A Nanobody on a MazG-like Domain: A Walk Through Its Interface, Mutation by Mutation

A tryptophan lies at the center of this site, on a helix of the target, and a binder that settles here has to build around its broad aromatic side chain. The rest of the site is mixed. Close to the tryptophan are a lysine, a small glycine and an isoleucine; further along the helices come glutamates, which make one edge strongly acidic; on another side, two neighboring tyrosines and a loop complete the surface.

The target is an NTP pyrophosphohydrolase MazG-like domain-containing protein from Campylobacterales, and the sequence used may be one domain of it. The binder is a nanobody, a single antibody domain that makes contact mainly through three loops, CDR1, CDR2 and CDR3. Every structure and every outcome described here came from computation, and none has been checked at the bench.

Target sequence: MKNLNKLIELVAYKHKLDTKRANPKYYTDMKWILGAIISEVEEVKEEMKPNNKAHLEDELSDILWGWLTLVENLKNKGLVGSHKDIFSRGLKKYEERILPLKGTSEDHAIWKEVKAKQKEALEEERITRLKEDKDATNTLRVG

Starting nanobody sequence: DVQLVESGGGLVQPGGSLRLSCAASESLRRRRNMAWYRQGPGEQRELVAVIFAFDELDYADSVKGRFTISRDNAKNMVYLLMSNLRPEDTAVYYCNRDEFGPWGQGTQVTVSS

The predicted pose of the binder on its target:
Amino acid sequence: MKNLNKLIELVAYKHKLDTKRANPKYYTDMKWILGAIISEVEEVKEEMKPNNKAHLEDELSDILWGWLTLVENLKNKGLVGSHKDIFSRGLKKYEERILPLKGTSEDHAIWKEVKAKQKEALEEERITRLKEDKDATNTLRVG
Amino acid sequence: DVQLVESGGGLVQPGGSLRLSCAASESLRRRRNMAWYRQGPGEQRELVAVIFAFDELDYADSVKGRFTISRDNAKNMVYLLMSNLRPEDTAVYYCNRDEFGPWGQGTQVTVSS
């Protein structure tokens, strides 16, 4: 995890540089960043061949970098928390889906049931945040 | 590094049309973001049109409805079709994947009566 923390620091540094450029829009534009990720996925497809470990690792690292860049930009727009908040959300999601699996034909049903409950919990979280924001706004109006 | 060569500029009258071409040495075969820029005399280079890797398009307000960006990935070509040209469209036009990538020589478009 030491190297991943350094990559997170590095992407934050690059974001600061990108906001200073003469044409910063497409370096910090969400559609531009998503398009760059698509390009790296296509590069991985081209590098999946025998005796190509270094080039394949290089292209996989570019997908990671694209993801880190996307998250950094979304965070700076207030749309998500930190990279670590997303790691925590993902860990909780996949631990809950994977740990009850048994390697049997019943696994599809187990996964599907957990996924459905998690989607309900996400929606409940969204509604709770909207209610808290509404209550905070009403408090400001009274105060 | 991919080399980008712009062509198709020239002298046109107001209301005229031109099609600019951007040829790449390689790698444009992949789905990539591409953009056209222009730089008028004494001005900073400005973004004119974008084609994203997922084929959505975006345009500067000053050219919406008059310019169309497109690409042919099999030929490694990106195009800018300019219609209803105005004197304020006079500039050197550049294509690029990335503001840090090397800029080509560009292609001059001059709109004058």

Residues are numbered sequentially along each chain as shown, not by an antibody scheme.

In the starting model, the binder's Asn33, Ala35, Val50 and Phe52 surrounded the target's Trp32. Binder Ala53 and Phe54 lay over target Gly35 and Ile38, binder Arg30 and Arg31 faced the target's glutamates, and binder Glu56 formed a salt bridge with target Lys31. In CDR3, binder Glu99 and Phe100 reached the target's tyrosines and the loop beside them. In each round, one or two mutations were made to the best design so far, the incumbent, and the result was compared with it.

Round 1 combined p.Phe52Trp in CDR2 with p.Phe100Tyr in CDR3. Phe52 had rested against target Lys31 and Trp32, and Phe100 against target Arg21 and Tyr27. The double mutant underperformed the incumbent in silico, so the starting design stayed in place. The model did not place the new side chains with confidence, so their contacts cannot be described. Tryptophan is larger than phenylalanine and may have been hard to fit beside target Trp32, but the pairing leaves the cause open.

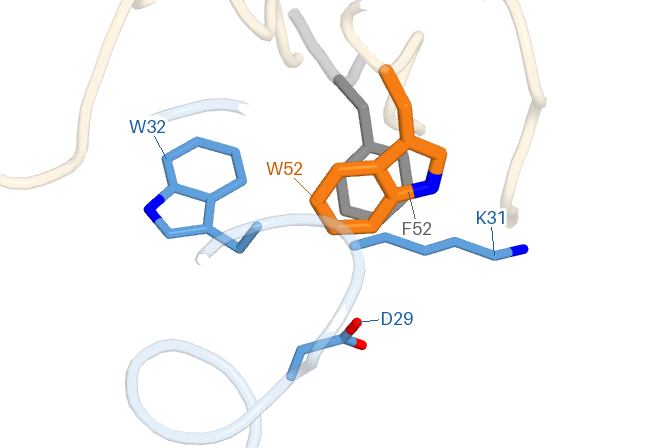
Close-up of p.Phe52Trp near target Asp29, Lys31 and Trp32, with the old side chain in gray, the new one in orange and the target's residues in blue. Here and below, any dashes link polar atoms that lie close in one sampled model; the text goes by what most predictions agree on, which may be fewer bonds.

Round 2 joined p.Arg32Phe in CDR1 to p.Val50Leu in CDR2. Arg32 had only grazed target Ser39 and Glu43, while Val50 sat directly against target Trp32. Together the mutations were expected to hurt binding, and neither was kept. Again the predicted pose was too uncertain to read contacts from. Leucine is bulkier than valine, so crowding against target Trp32 is one possibility, though the harm could equally have come from position 32.

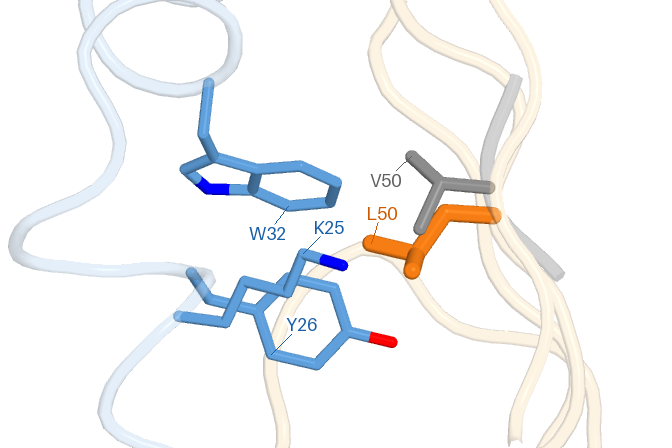
Close-up of p.Val50Leu near target Lys25, Tyr26 and Trp32.

Round 3 tested p.Arg29Pro alone. Arg29, in CDR1, had made no lasting contact with the target. Predicted affinity stayed about level, and the incumbent was retained. Pro29 now lay against target Glu42 and Glu43, and the backbone of binder Arg30 gained a hydrogen bond to target Glu42. Elsewhere, binder Phe54 lost its contact with target Gly35, and binder Glu99 lost a hydrogen bond to the backbone of target Asn23. These gains and losses may roughly have cancelled out.

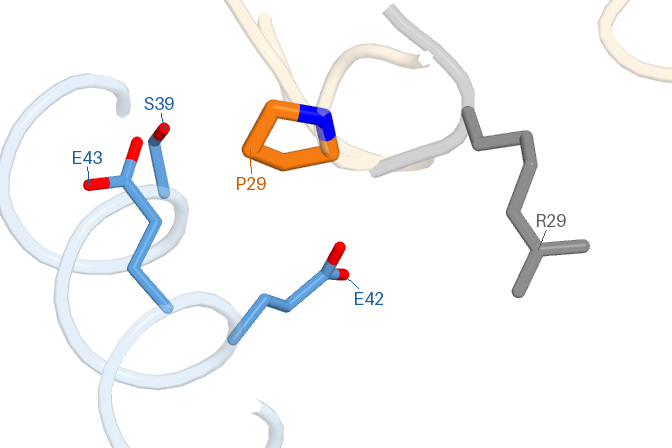
Close-up of p.Arg29Pro near target Ser39, Glu42 and Glu43, with the old binder laid onto the new pose.

Round 4 returned to position 52 with p.Phe52Tyr. The phenylalanine, as before, covered target Lys31 and Trp32. This mutation was predicted to improve binding, and Tyr52 was carried forward in a new incumbent. Tyr52 kept both of those contacts, and also touched target Asp29 and formed a hydrogen bond with it. The two side chains differ by a single hydroxyl group, so that added polar contact is the likely reason.

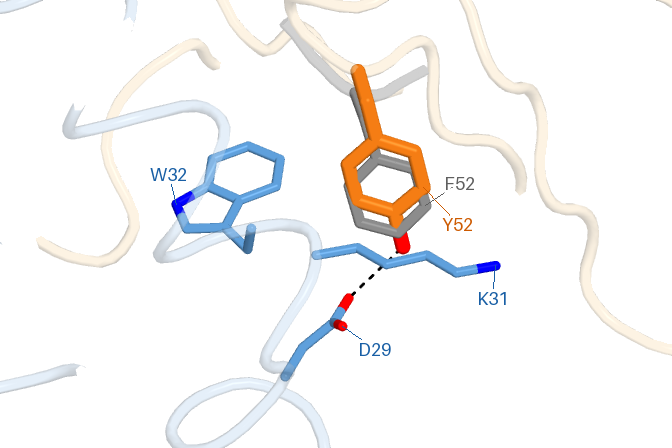
Close-up of p.Phe52Tyr near target Asp29, Lys31 and Trp32.

Round 5 applied the same kind of change in CDR3, p.Phe100Tyr, this time by itself. Phe100 was in contact with target Arg21 and Tyr27. Computed binding barely moved, and the incumbent kept Phe100. Tyr100 stayed against target Tyr27 and gained a hydrogen bond to target Lys14, but lost its contact with target Arg21, so one gain may have offset one loss. Because this mutation was nearly neutral here, Trp52 becomes the likelier culprit in Round 1, although the two tests started from different incumbents.

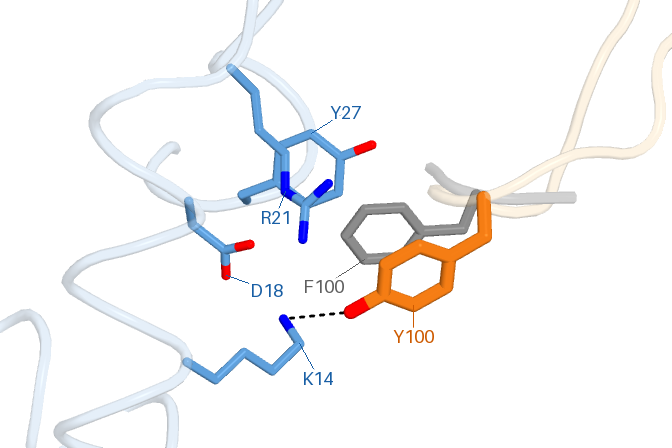
Close-up of p.Phe100Tyr near target Lys14, Asp18, Arg21 and Tyr27.

Round 6 brought back p.Arg29Pro, now with p.Glu99Met in CDR3. In the incumbent, Arg29 still had no stable partner, and Glu99 lay against target Tyr27. The pair outperformed the incumbent in silico, and both mutations were carried forward. Pro29 rested on target Ser39, Glu42 and Glu43, while Met99 touched target Tyr26, Tyr27 and Trp32. Some contacts made by binder Arg31, Arg32 and Phe54 disappeared, while the backbones of binder Arg30 and Leu47 gained hydrogen bonds to target Glu42 and Tyr26. An uncharged, flexible methionine plausibly suits this aromatic patch better than a glutamate does. Since p.Arg29Pro had been nearly neutral alone, Met99 may have contributed much of the gain, but it was never tested separately.

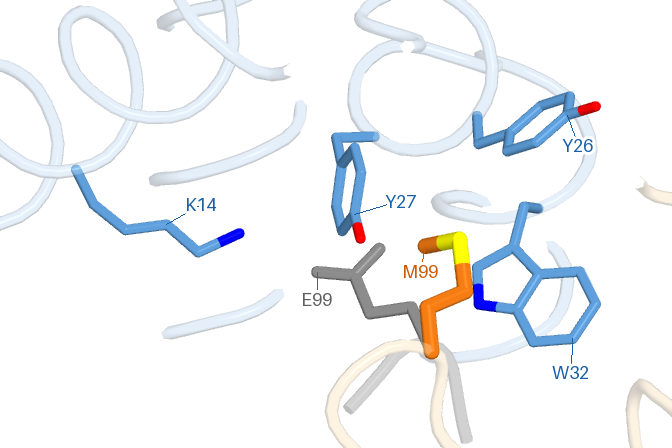
Close-up of p.Glu99Met near target Lys14, Tyr26, Tyr27 and Trp32.

Round 7 moved to the middle of the site with p.Asn33Asp. Asn33, in CDR1, made a hydrogen bond to the backbone of target Trp32 and lay against target Trp32 and Gly35. The model expected this mutation to hurt binding severely, and Asn33 stayed. No trustworthy placement emerged for Asp33, so its contacts are unknown. Aspartate is nearly the same size as asparagine but carries a negative charge in place of a neutral amide, which suggests that the amide itself matters here.

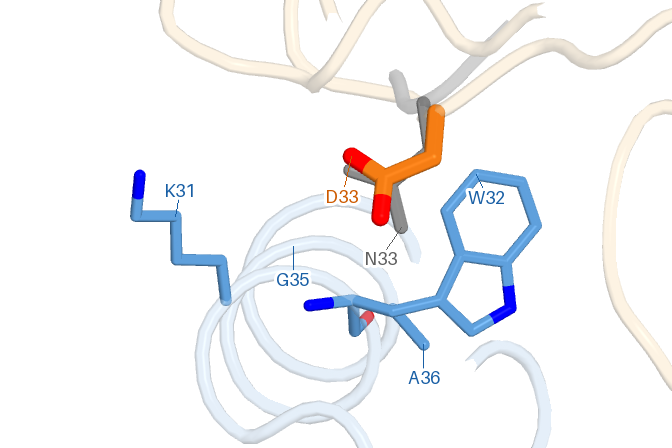
Close-up of p.Asn33Asp near target Lys31, Trp32, Gly35 and Ala36.

Round 8 paired p.Arg32His in CDR1 with p.Phe54Trp in CDR2. Arg32 made only a marginal contact with target Ser39, and Phe54 lay against target Lys31. Predicted affinity rose, and the incumbent now carried both His32 and Trp54. His32 touched the target as lightly as arginine had. Trp54 covered target Lys31, Leu34 and Ile38, a wider area than Phe54 had reached. Binder Arg31 also gained a salt bridge with target Glu42, while the backbone hydrogen bond from binder Arg30 to that glutamate was lost. The larger aromatic surface of Trp54 is a reasonable explanation, but the two mutations were not separated.

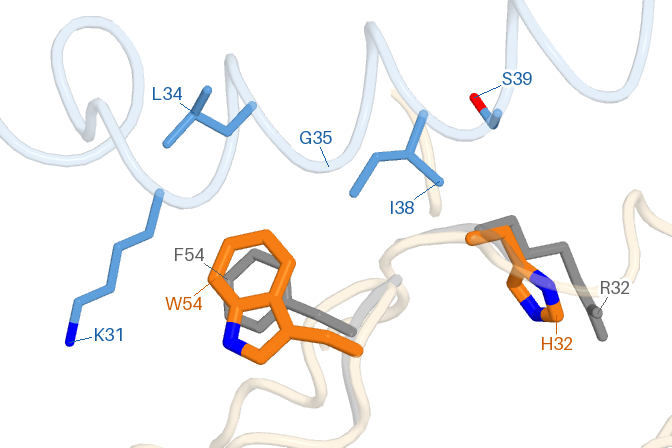
Close-up of p.Phe54Trp and p.Arg32His near target Lys31, Leu34, Gly35, Ile38 and Ser39.

Round 9 combined p.Arg31Glu in CDR1 with p.Ala53Ser in CDR2. Arg31 lay against target Ile38 and held its salt bridge with target Glu42; Ala53 fitted against target Gly35 and Ile38. The double mutant fell far behind the incumbent in silico, and neither mutation was kept. Glu31 stayed near target Ile38 and its backbone formed a hydrogen bond to target Ser39, but its negative charge now sat close to that of target Glu42. Ser53 kept the contacts of Ala53 and added a hydrogen bond to the backbone of target Gly35. Repulsion between the two glutamates is the plainest explanation, though a share of the loss from Ser53 cannot be excluded.

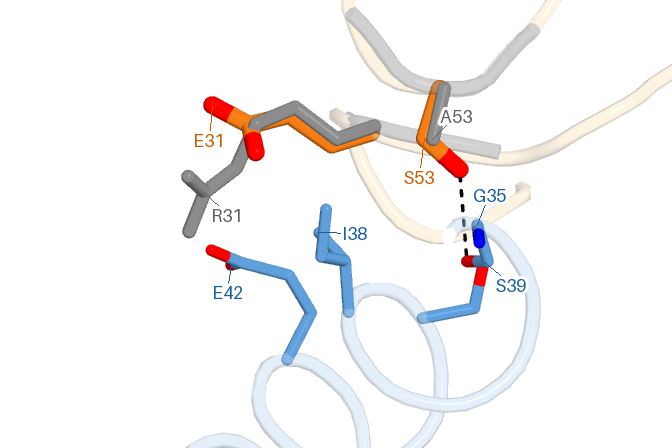
Close-up of p.Arg31Glu and p.Ala53Ser near target Gly35, Ile38, Ser39 and Glu42.

Round 10 tried a larger residue at the same CDR2 position, p.Ala53Leu. Ala53 was touching target Gly35 and Ile38. Computed binding went down sharply, and alanine was retained. Leu53 kept both contacts and added target Ser39, and the backbone of binder Arg31 gained hydrogen bonds to target Ser39 and Glu42. However, binder Pro29 lost target Glu42, the side-chain contact of binder Arg31 with target Ile38 disappeared, and binder Leu47 lost its backbone hydrogen bond to target Tyr26. Leucine's extra bulk may have disturbed the surrounding fit.

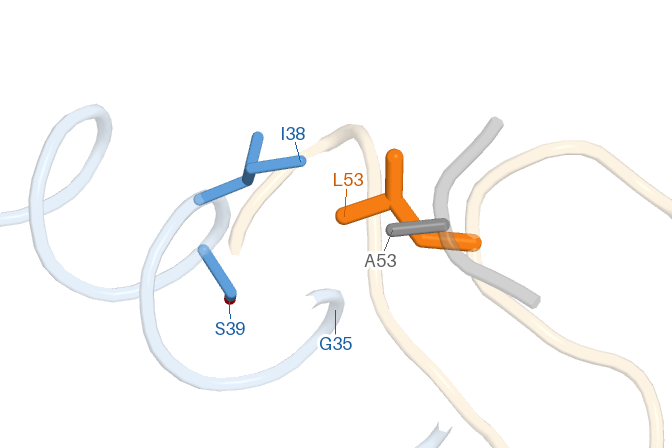
Close-up of p.Ala53Leu near target Gly35, Ile38 and Ser39.

Round 11 tested p.Pro29Asn in CDR1. Pro29 rested on target Ser39, Glu42 and Glu43. The mutation was predicted to impair binding, and proline stayed. Asn29 had no stable contact with the target, while binder Arg30 reached target Glu42 and Glu46 and formed a salt bridge with target Glu43. Losing the proline's contacts may explain the drop, but only tentatively, because gaining similar contacts in Round 3 had changed little.

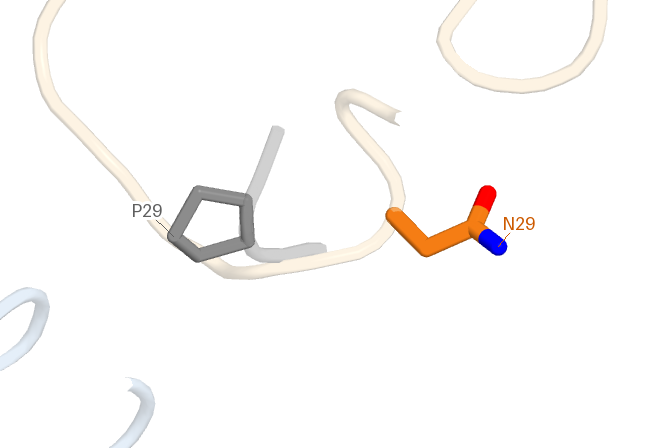
Close-up of p.Pro29Asn, with the old binder laid onto the new pose and no target residue close enough to be drawn.

Round 12 ran an earlier change in reverse, p.Tyr52Phe. Tyr52 was in contact with target Asp29, Lys31 and Trp32 and hydrogen-bonded to Asp29. In silico, the phenylalanine version underperformed, so Tyr52 remained. Phe52 still covered target Lys31 and Trp32 but lost target Asp29 altogether. With only a hydroxyl group removed, this supports the inference from Round 4 that the polar contact with Asp29 is useful.

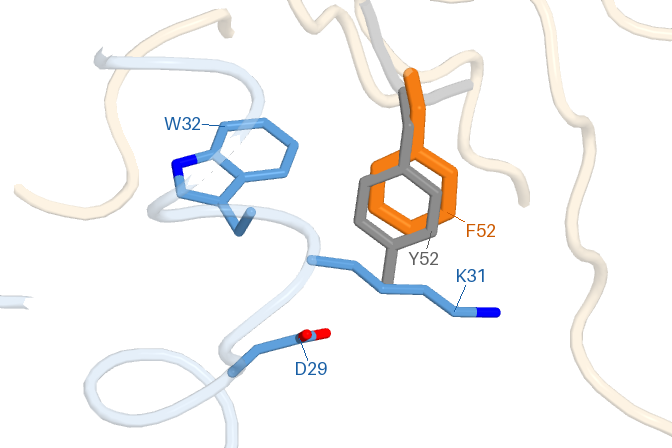
Close-up of p.Tyr52Phe near target Asp29, Lys31 and Trp32.

Round 13 joined p.Asn33Met in CDR1 to p.Arg97Phe in CDR3. Asn33 held its hydrogen bond to the backbone of target Trp32 and its contacts with target Trp32 and Gly35, while Arg97 made only slight contact with target Trp32 and Ser39. Predicted affinity fell steeply, and both original residues were kept. The model gave no reliable position for either new side chain. Methionine lacks the amide of asparagine, which fits the earlier result at position 33, but the effect of Phe97 cannot be separated out.

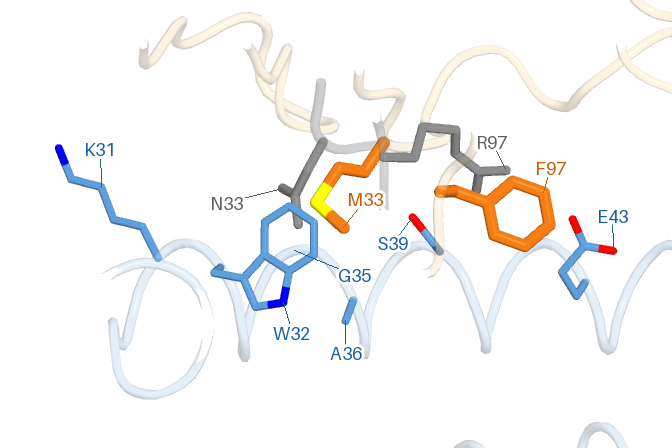
Close-up of p.Asn33Met and p.Arg97Phe near target Lys31, Trp32, Gly35, Ala36, Ser39 and Glu43.

Round 14 tested position 33 alone once more, with p.Asn33Thr. The asparagine's hydrogen bond and contacts were the same as in the previous round. The mutation was expected to hurt binding badly, and Asn33 stayed. The pose was again too uncertain to describe. Threonine is polar and uncharged but shorter, and it has no amide, so polarity alone does not seem to be enough here.

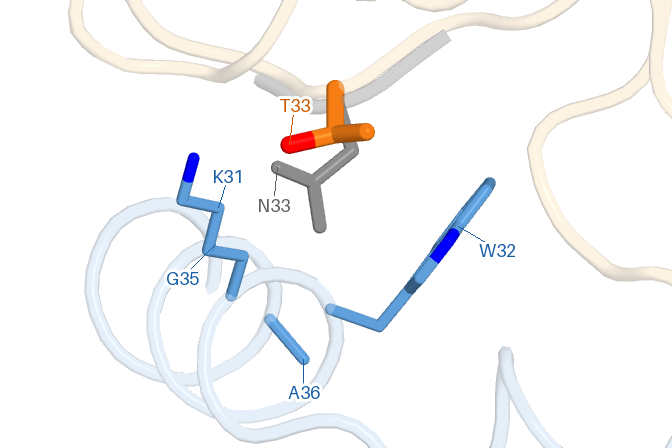
Close-up of p.Asn33Thr near target Lys31, Trp32, Gly35 and Ala36.

Round 15 returned to CDR3 with p.Phe100Met. Phe100 now touched target Lys14, Arg21 and Tyr27. The methionine version outperformed the incumbent in silico and replaced it. Met100 kept target Lys14 and Tyr27 but lost Arg21, so the list of contacts does not explain the gain. Methionine's flexibility may help it settle against target Tyr27, but that is only a guess.

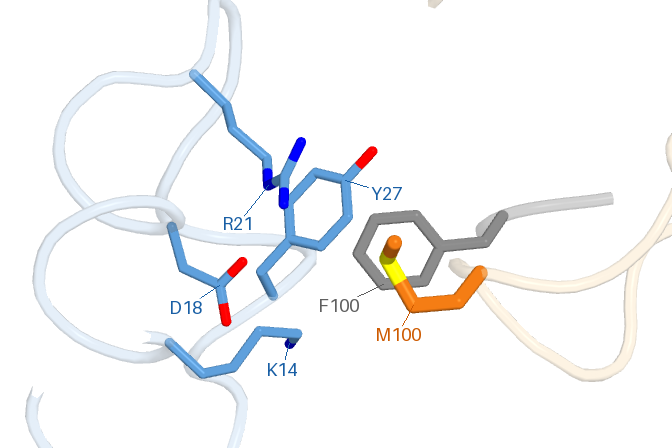
Close-up of p.Phe100Met near target Lys14, Asp18, Arg21 and Tyr27.

The Round 15 design was the best overall, and its predicted binding was far better than that of the starting nanobody. It carries p.Arg29Pro, p.Arg32His, p.Phe52Tyr, p.Phe54Trp, p.Glu99Met and p.Phe100Met.

Final nanobody sequence: DVQLVESGGGLVQPGGSLRLSCAASESLPRRHNMAWYRQGPGEQRELVAVIYAWDELDYADSVKGRFTISRDNAKNMVYLLMSNLRPEDTAVYYCNRDMMGPWGQGTQVTVSS

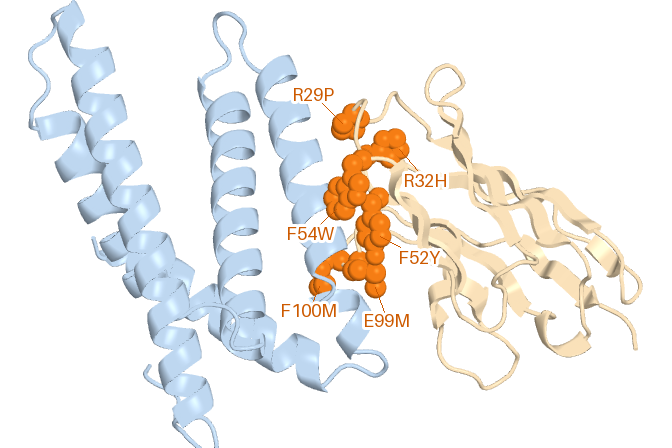
The whole final complex, with the target in pale blue, the binder in pale orange and the side chains that differ from the start shown as orange spheres.

What do the predictions favor against this target? Above all, asparagine at binder position 33, bonded to the backbone of target Trp32. Aspartate and threonine each did great harm alone, as did methionine alongside a second mutation. Position 52 favors an aromatic ring with a hydroxyl group, able to cover target Trp32 and Lys31 and also bond to target Asp29; tyrosine beat phenylalanine in both directions, while tryptophan failed only in a pair.

Position 53 favors a small side chain. Leucine was clearly harmful, and serine remains unresolved because it was tested only with Glu31. Next to it, a broad aromatic residue at 54 looks favorable over target Lys31, Leu34 and Ile38, although Trp54 arrived together with His32. Near the target's glutamates, a positive charge at 31 makes sense and a negative one is best avoided, with the caveat that Glu31 was also tested in a pair. Proline is favored over asparagine at 29, but its own benefit is uncertain.

Facing the target's tyrosines, uncharged, flexible side chains look suitable at 99 and 100. Met100 earned its place alone, whereas Met99 came with Pro29. Tyrosine at 100 offered no clear advantage over phenylalanine, even with an added hydrogen bond. That is a useful caution: a new contact is not always a gain, and a mutation is best judged by what the whole interface keeps as well as by what it adds.